Target, the nuclear export protein of influenza B virus: MADNMTTTQIEWRMKKMAIGSSTHSSSVLMKDIQSQFEQLKLRWESYPNLVKSTDYHQKRETIRLATEELYLLSKRIDDSILFHKTVIANSSIIADMIVSLSLLETLYEMKDVVEVYSRQCL

Starting binder, a nanobody: QWQLVESGGGLVQAGGSLRLSCTASGFTFSIYTMAWYRQTAGNEREWVAFITSGGYISYAKSVKGRFTISRDNAKNTVYLQMNSLKPEDTAVYYCATRRIDGDGDRSTRYWGQGTPVTVSS

Modelled complex:
Amino acid sequence: MADNMTTTQIEWRMKKMAIGSSTHSSSVLMKDIQSQFEQLKLRWESYPNLVKSTDYHQKRETIRLATEELYLLSKRIDDSILFHKTVIANSSIIADMIVSLSLLETLYEMKDVVEVYSRQCL
Amino acid sequence: QWQLVESGGGLVQAGGSLRLSCTASGFTFSIYTMAWYRQTAGNEREWVAFITSGGYISYAKSVKGRFTISRDNAKNTVYLQMNSLKPEDTAVYYCATRRIDGDGDRSTRYWGQGTPVTVSS
């Protein structure tokens, strides 16, 4: 099923992510995503050593868990990207648009790094 | 029009240091994330580090502890201090940012011309 979000899905995600509906609330959520990203990087930094392991089952399971962790973070980043795109589309306040653009830039940079790790998971 | 100009590259012996600079113009530098990438012959560009407008910094594993990214918003400049250089750090280093279009879609990256760094053994 092709997944363009319906208006209802967008509205639900906007409400869920915009609890408090302030730029301050968005900044707190962003720090949460940033923290998760840094924790993933720490765990991923051990991946090349684990791939060199002679234990085939440990290697397979480690790759599976790491791949799942990357997917979940990537999905959370994508959800936040959609939220800020929706703020930009509906805002008439230039300051709010500038804040959301800055947050989008950070989200896309983290997404680019996560995509690099995904290629290494092959 | 957006411009990114790198400088500070050169030839250095292993164990040495270099400081790269990238000066930006044509956009509101203070609200954009700035990044460094590098490219060796025959390979894709490799992410090195980024620094967000809010001061969040992240490094690739291969450079963490040796390289430091920083920015000076008054000078529209991002820096990469490279210490304990290794022959493996030999690459063309690129400064980068990404323009987000008016509806928030990810656009193509803007790159500087690159500054070559050679680390001799």

The site was helical. The binder's CDR2 and nearby framework covered target Phe37, Glu38 and Lys41, while CDR1 and CDR3 met a stretch where target Leu101 and Tyr108 lay beside the acidic Glu105, Glu109 and Asp112. Residues are numbered sequentially along each chain, without an antibody scheme. All structures and binding outcomes were computed, and none was measured.

## Step 1: Positions 33, 53 and 101

The binder's threonine 33 was changed to lysine, serine 53 to asparagine and aspartate 101 to tryptophan. The old residues had, respectively, rested against target Glu109, hydrogen-bonded to Ser102 and grazed Leu101. The result was a far poorer predicted binder and was dropped. It could not be placed reliably, perhaps because larger side chains crowded the helix.

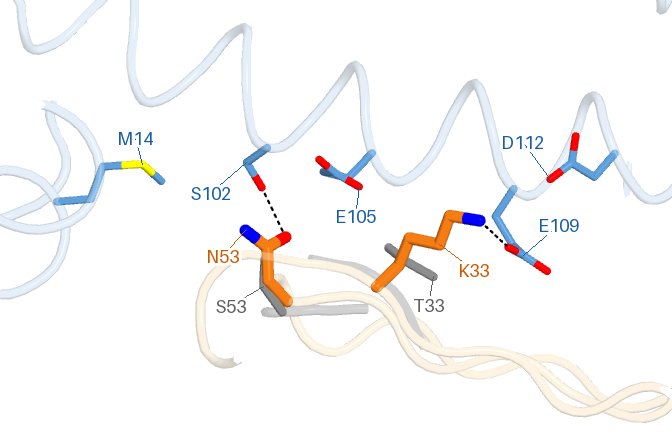
Threonine 33 to lysine and serine 53 to asparagine (old gray, new orange), with target Ser102, Glu105 and Glu109 (blue) and the old binder overlaid on the new pose. In every panel, a dashed line is a polar contact in that particular model; the text goes by what most predictions agree on, which may be fewer bonds.

## Step 2: Positions 32, 54, 55 and 103

This step changed tyrosine 32 to histidine, glycines 54 and 55 to asparagine, and aspartate 103 to phenylalanine. Tyr32 had lain against target Glu105, Asp103 had brushed target Lys85 and Ile88, and the glycines had no lasting contact. The modelled interface improved, making this the current lead. His32 added a hydrogen bond to target Glu105 and Phe103 packed against target Ile88, while the asparagines stayed free. Either the polar pairing or the nonpolar contact may have helped.

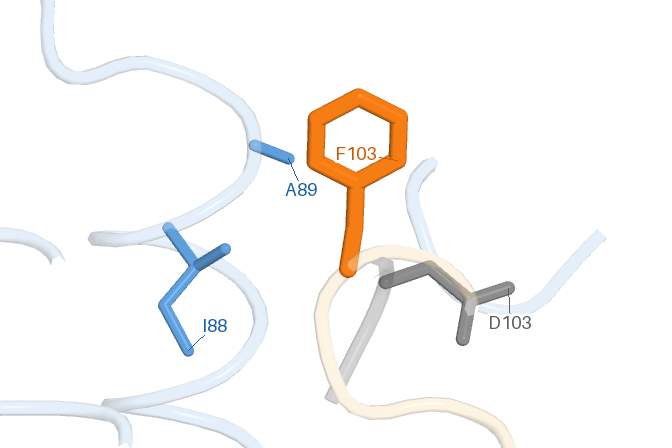
Aspartate 103 to phenylalanine, with target Ile88 and Ala89.

## Step 3: Position 52

A lone change, threonine 52 to serine, trimmed a residue that sat against target Thr106. It was predicted to be beneficial and was carried forward. Ser52 only skimmed that threonine, while binder Thr33 gained contact with target Glu105. Losing a methyl group may have let the neighboring loops settle.

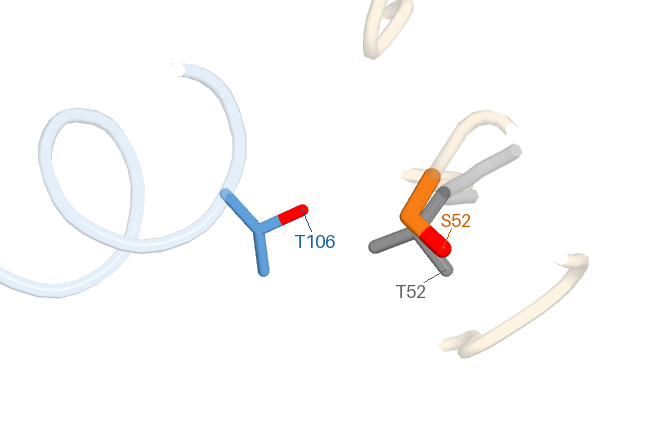
Threonine 52 to serine, with target Thr106.

## Step 4: Positions 31, 33, 100 and 105

The changes were isoleucine 31 to asparagine, threonine 33 to leucine, isoleucine 100 to valine and aspartate 105 to alanine. Among their contacts, the first two had hydrogen-bonded to target Ser102 and Thr106, Ile100 had covered target Leu101 and Leu104, and Asp105 had grazed target Lys85. The set was predicted to be neutral and was not kept. Leu33 spread across target Glu105, Thr106 and Glu109, possibly offsetting the lost Ser102 bond and Leu104 contact.

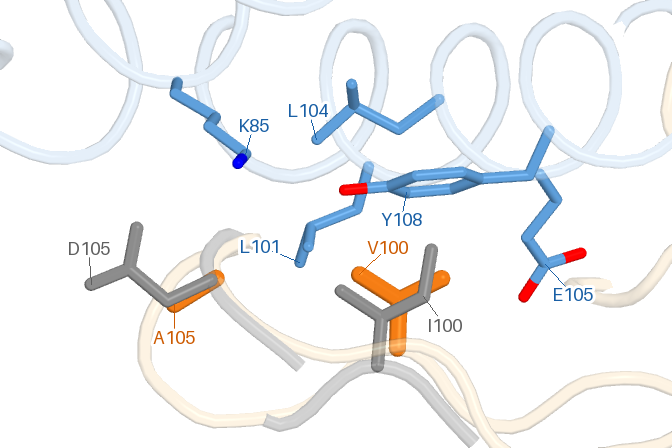
Isoleucine 100 to valine and aspartate 105 to alanine, with target Lys85, Leu101, Leu104 and Tyr108.

## Step 5: Positions 57, 98 and 105

Isoleucine 57 went to threonine, arginine 98 to tyrosine and aspartate 105 to leucine. Arg98 had leaned on target Tyr108 and formed salt bridges with Glu109 and Asp112; the others had lightly touched target Glu38 and Lys85. By the model, this variant was much less likely to bind. No dependable pose emerged to show which change was responsible.

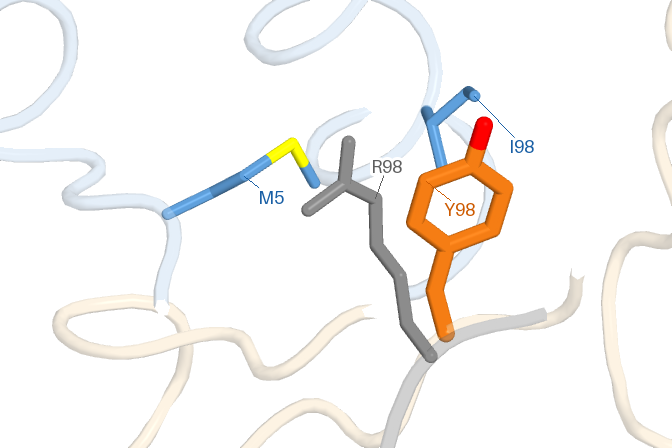
Arginine 98 to tyrosine, with target Met5 and Ile98 and the old binder overlaid on the new pose.

## Step 6: Positions 98, 105 and 108

Arginine 98 to tyrosine and aspartate 105 to leucine came next with threonine 108 to lysine. Unlike the salt-bridging Arg98, Thr108 had no regular target partner. The combination was computed to be strongly unfavorable. Its placement was again uncertain; lost salt bridges were a possible cause, but neither step tested the tyrosine alone.

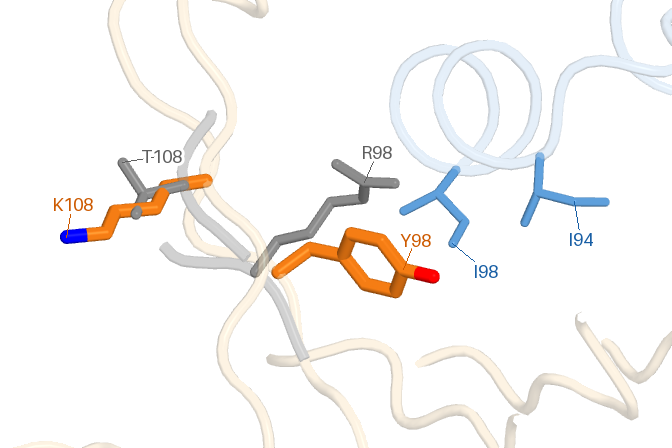
Arginine 98 to tyrosine and threonine 108 to lysine, with target Ile94 and Ile98 and the old binder overlaid on the new pose.

## Step 7: Positions 31, 98, 100 and 104

This step changed isoleucine 31 to histidine, arginine 98 to tryptophan, isoleucine 100 to arginine and glycine 104 to serine. Ile31's backbone had bonded to target Ser102, and the other three had all engaged target Tyr108. The modelled interface deteriorated sharply, leaving no trustworthy pose. A charge facing the target's leucines may have contributed, as may the bulky tryptophan.

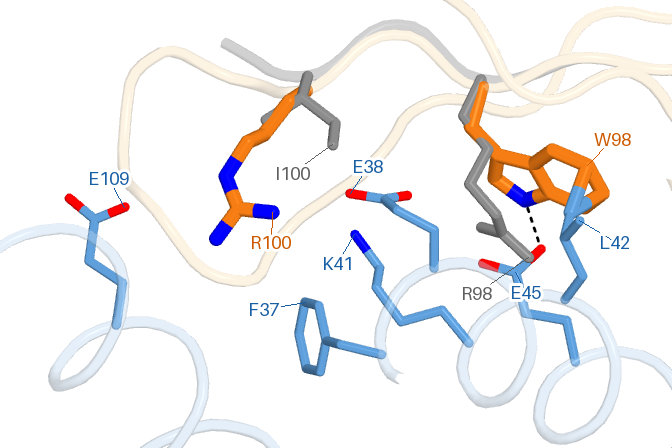
Isoleucine 100 to arginine and arginine 98 to tryptophan, with target Phe37, Lys41 and Glu109 and the old binder overlaid on the new pose.

## Step 8: Positions 31, 103, 104 and 108

The changes were isoleucine 31 to serine, phenylalanine 103 to serine, glycine 104 to threonine and the unengaged threonine 108 to lysine. Ile31 and Gly104 had made backbone hydrogen bonds to target Ser102 and Tyr108, and Phe103 had covered target Ile88 and Ala89. This was a poorer predicted binder. Both bonds and the ring's packing disappeared, which probably outweighed new bonds to target Glu45 and Lys85.

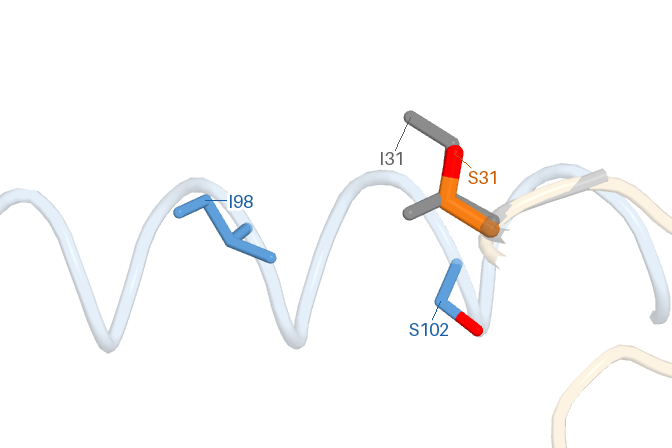
Isoleucine 31 to serine, with target Ile98 and Ser102.

## Step 9: Position 33

Threonine 33 to leucine was tried alone, replacing a residue that touched target Glu105 and hydrogen-bonded to Thr106. Predicted binding was essentially unchanged, so the current lead stayed. Leu33 contacted both, reached target Glu109 and bonded to Glu105 through its backbone. CDR3, however, lost packing against target Leu104 and Ile88, suggesting an even trade.

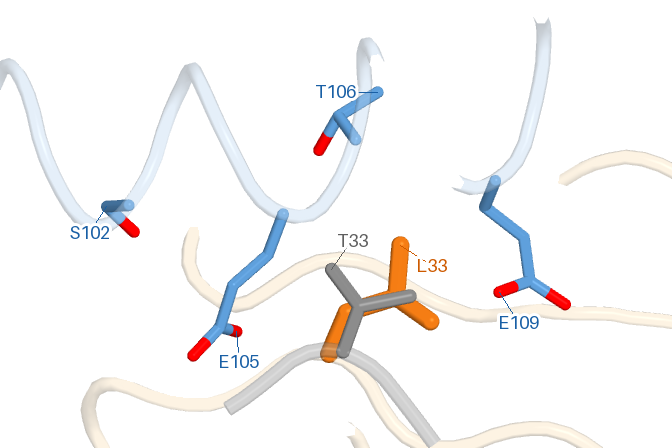
Threonine 33 to leucine, with target Glu105, Thr106 and Glu109.

## Step 10: Positions 98, 102 and 105

Arginine 98 to tyrosine and aspartate 105 to leucine were joined by glycine 102 to alanine. Arg98 had paired with target Glu109 and Asp112, Asp105 had grazed target Lys85, and Gly102 had no stable contact. The set was computed to be favorable and became the current lead.

Tyr98 lay against target Tyr108, Glu109 and Asp112, hydrogen-bonding to Asp112 and, through its backbone, to Glu105. Leu105's backbone bonded to target Lys85, and Ala102 brushed target Ile88. The arginine's salt bridges were therefore dispensable here. Alanine may have steadied the loop, but the contacts did not explain the contrast with steps 5 and 6.

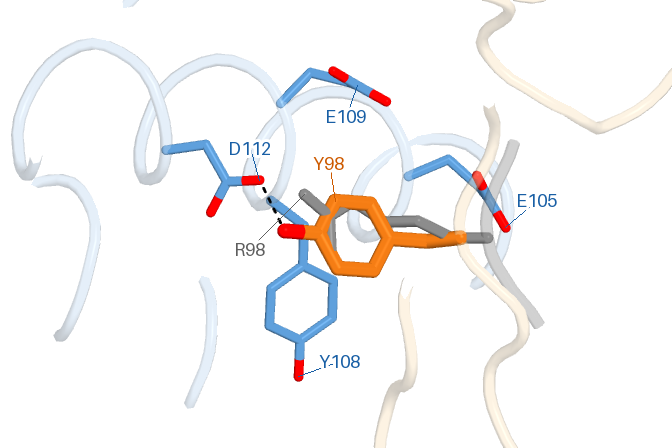
Arginine 98 to tyrosine, with target Glu105, Tyr108, Glu109 and Asp112.

## Step 11: Positions 31, 104 and 107

Isoleucine 31 went to serine, glycine 104 to threonine and serine 107 to proline. The first two had only glancing contacts in the current lead, while Ser107 rested on target Tyr108. The effect was predicted to be neutral, and the changes were left behind. Pro107 preserved that packing, and the other two positions probably had little to lose.

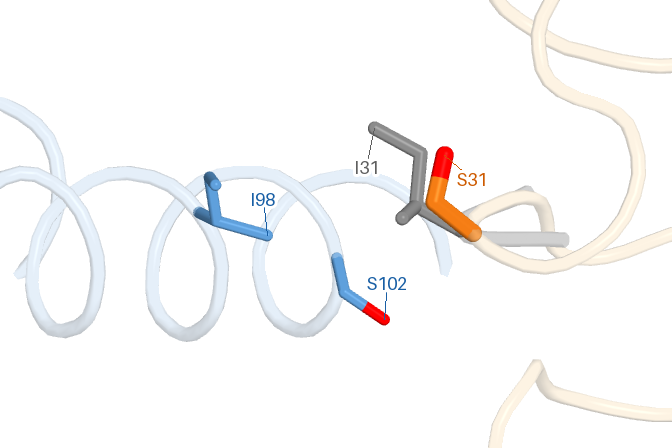
Isoleucine 31 to serine, with target Ile98 and Ser102.

## Step 12: Positions 35, 50, 56 and 98

This step changed alanine 35 to asparagine, phenylalanine 50 to leucine, tyrosine 56 to threonine and tyrosine 98 to asparagine. Ala35 had skimmed target Glu109. Phe50 had covered target Phe37, Glu109 and Met110, Tyr56 target Gln34, Glu38 and Thr106, and Tyr98 the patch around target Tyr108. The changes were predicted to be highly deleterious, and no convincing pose remained. Removing three aromatic rings plausibly cost too much packing surface.

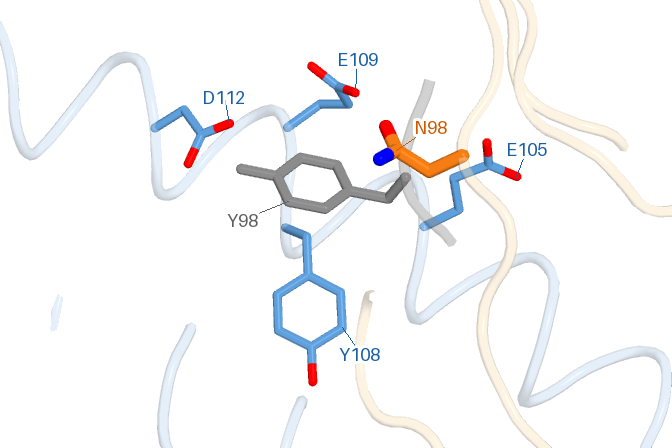
Tyrosine 98 to asparagine, with target Glu105, Tyr108, Glu109 and Asp112.

## Step 13: Positions 31, 98, 103 and 106

The changes were isoleucine 31 to serine, tyrosine 98 to arginine, phenylalanine 103 to serine and arginine 106 to threonine. Only Tyr98, bonded to target Glu105 and Asp112, had been substantially engaged. The model rated this variant less likely to bind. Arg98 touched target Tyr108 and paired with Asp112 but missed Glu105 and Glu109, a narrower footprint that may explain part of the decline.

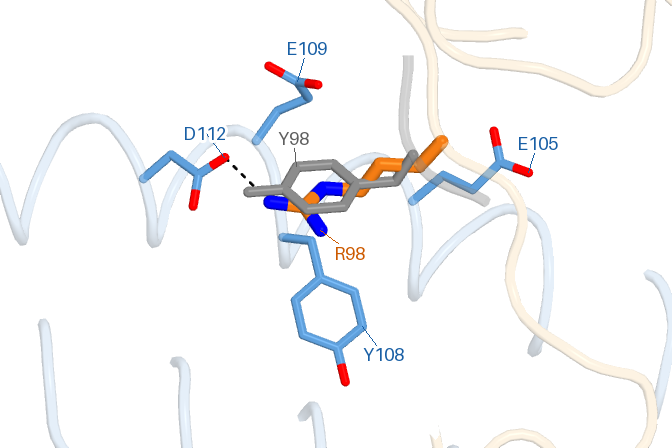
Tyrosine 98 to arginine, with target Glu105, Tyr108, Glu109 and Asp112.

## Step 14: Positions 33, 98, 103 and 104

Tyrosine 98 to arginine came with threonine 33 to valine, phenylalanine 103 to alanine and glycine 104 to threonine. Tyr98 had spanned the acidic patch, Thr33 had hydrogen-bonded to target Thr106, and the others had grazed target Ile88. The modelled interface held level, and the current lead stayed. Val33 lacked the Thr106 bonds, but Arg98 now paired with both target Glu109 and Asp112 and reached Glu105. That fuller engagement may have compensated.

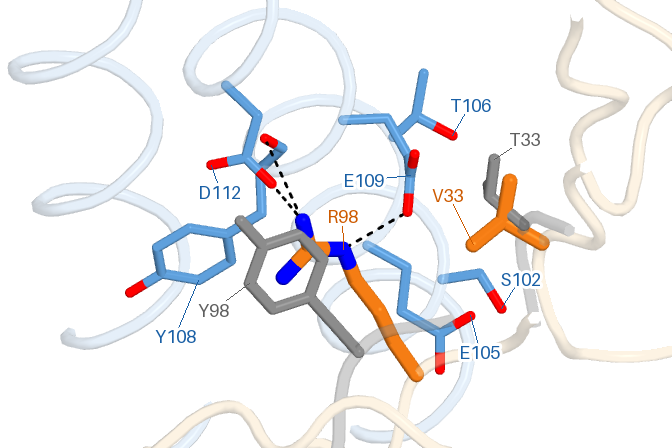
Tyrosine 98 to arginine and threonine 33 to valine, with target Glu105, Thr106, Glu109 and Asp112.

## Step 15: Positions 53, 58 and 98

Serine 53 went to tyrosine, serine 58 to asparagine and tyrosine 98 to methionine. Ser53 had brushed target Ser102, Ser58 had hydrogen-bonded to target Glu38 and Lys41, and Tyr98 to target Asp112. A much poorer predicted binder resulted, with no reliable placement. Larger CDR2 residues may not have fitted, and methionine lacked the tyrosine's hydroxyl, but these effects were not separated.

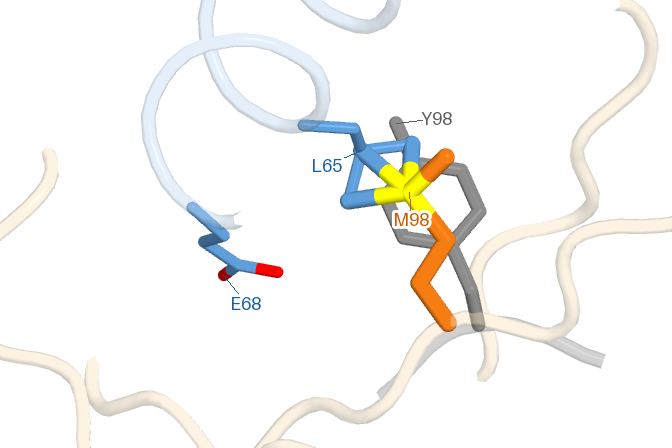
Tyrosine 98 to methionine, with target Leu65 and Glu68 and the old binder overlaid on the new pose.

## What the predictions favored

The best design came from step 10 and was a far better predicted binder than the start, with a confidently modelled interface. It carried His32, Asn54, Asn55 and Phe103 from step 2, Ser52 from step 3, and Tyr98, Ala102 and Leu105 from step 10.

Final sequence: QWQLVESGGGLVQAGGSLRLSCTASGFTFSIHTMAWYRQTAGNEREWVAFISSNNYISYAKSVKGRFTISRDNAKNTVYLQMNSLKPEDTAVYYCATYRIDAFGLRSTRYWGQGTPVTVSS

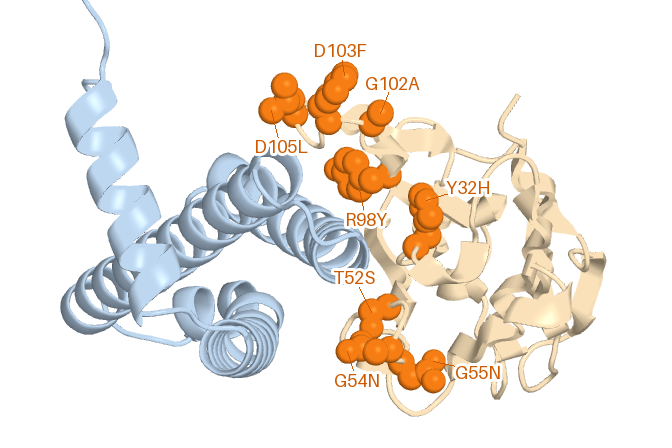
The final complex, with the target pale blue, the binder pale orange and side chains that differ from the start as orange spheres.

The predictions favored aromatic and nonpolar packing bordered by hydrogen bonds. Binder Trp47, Phe50 and Tyr56 covered the surface around target Phe37 and Lys41, and binder Ile100 met target Leu101 and Leu104. The target's acids were answered by donors or positive charge: binder His32 at Glu105, Ser58 at Glu38, and Arg109 at Glu109 and Asp112. Binder position 52 preferred serine to threonine, while 33 accepted threonine or leucine. Position 98 suited tyrosine or arginine, each able to lie against target Tyr108 and bond to Asp112, although both depended on the accompanying changes.

The predictions disfavored sets that stripped several aromatic rings, put positive charge at binder positions 33 or 100, or enlarged the serines at 53 and 58. These cautions all came from combined changes, so none ruled out a single substitution.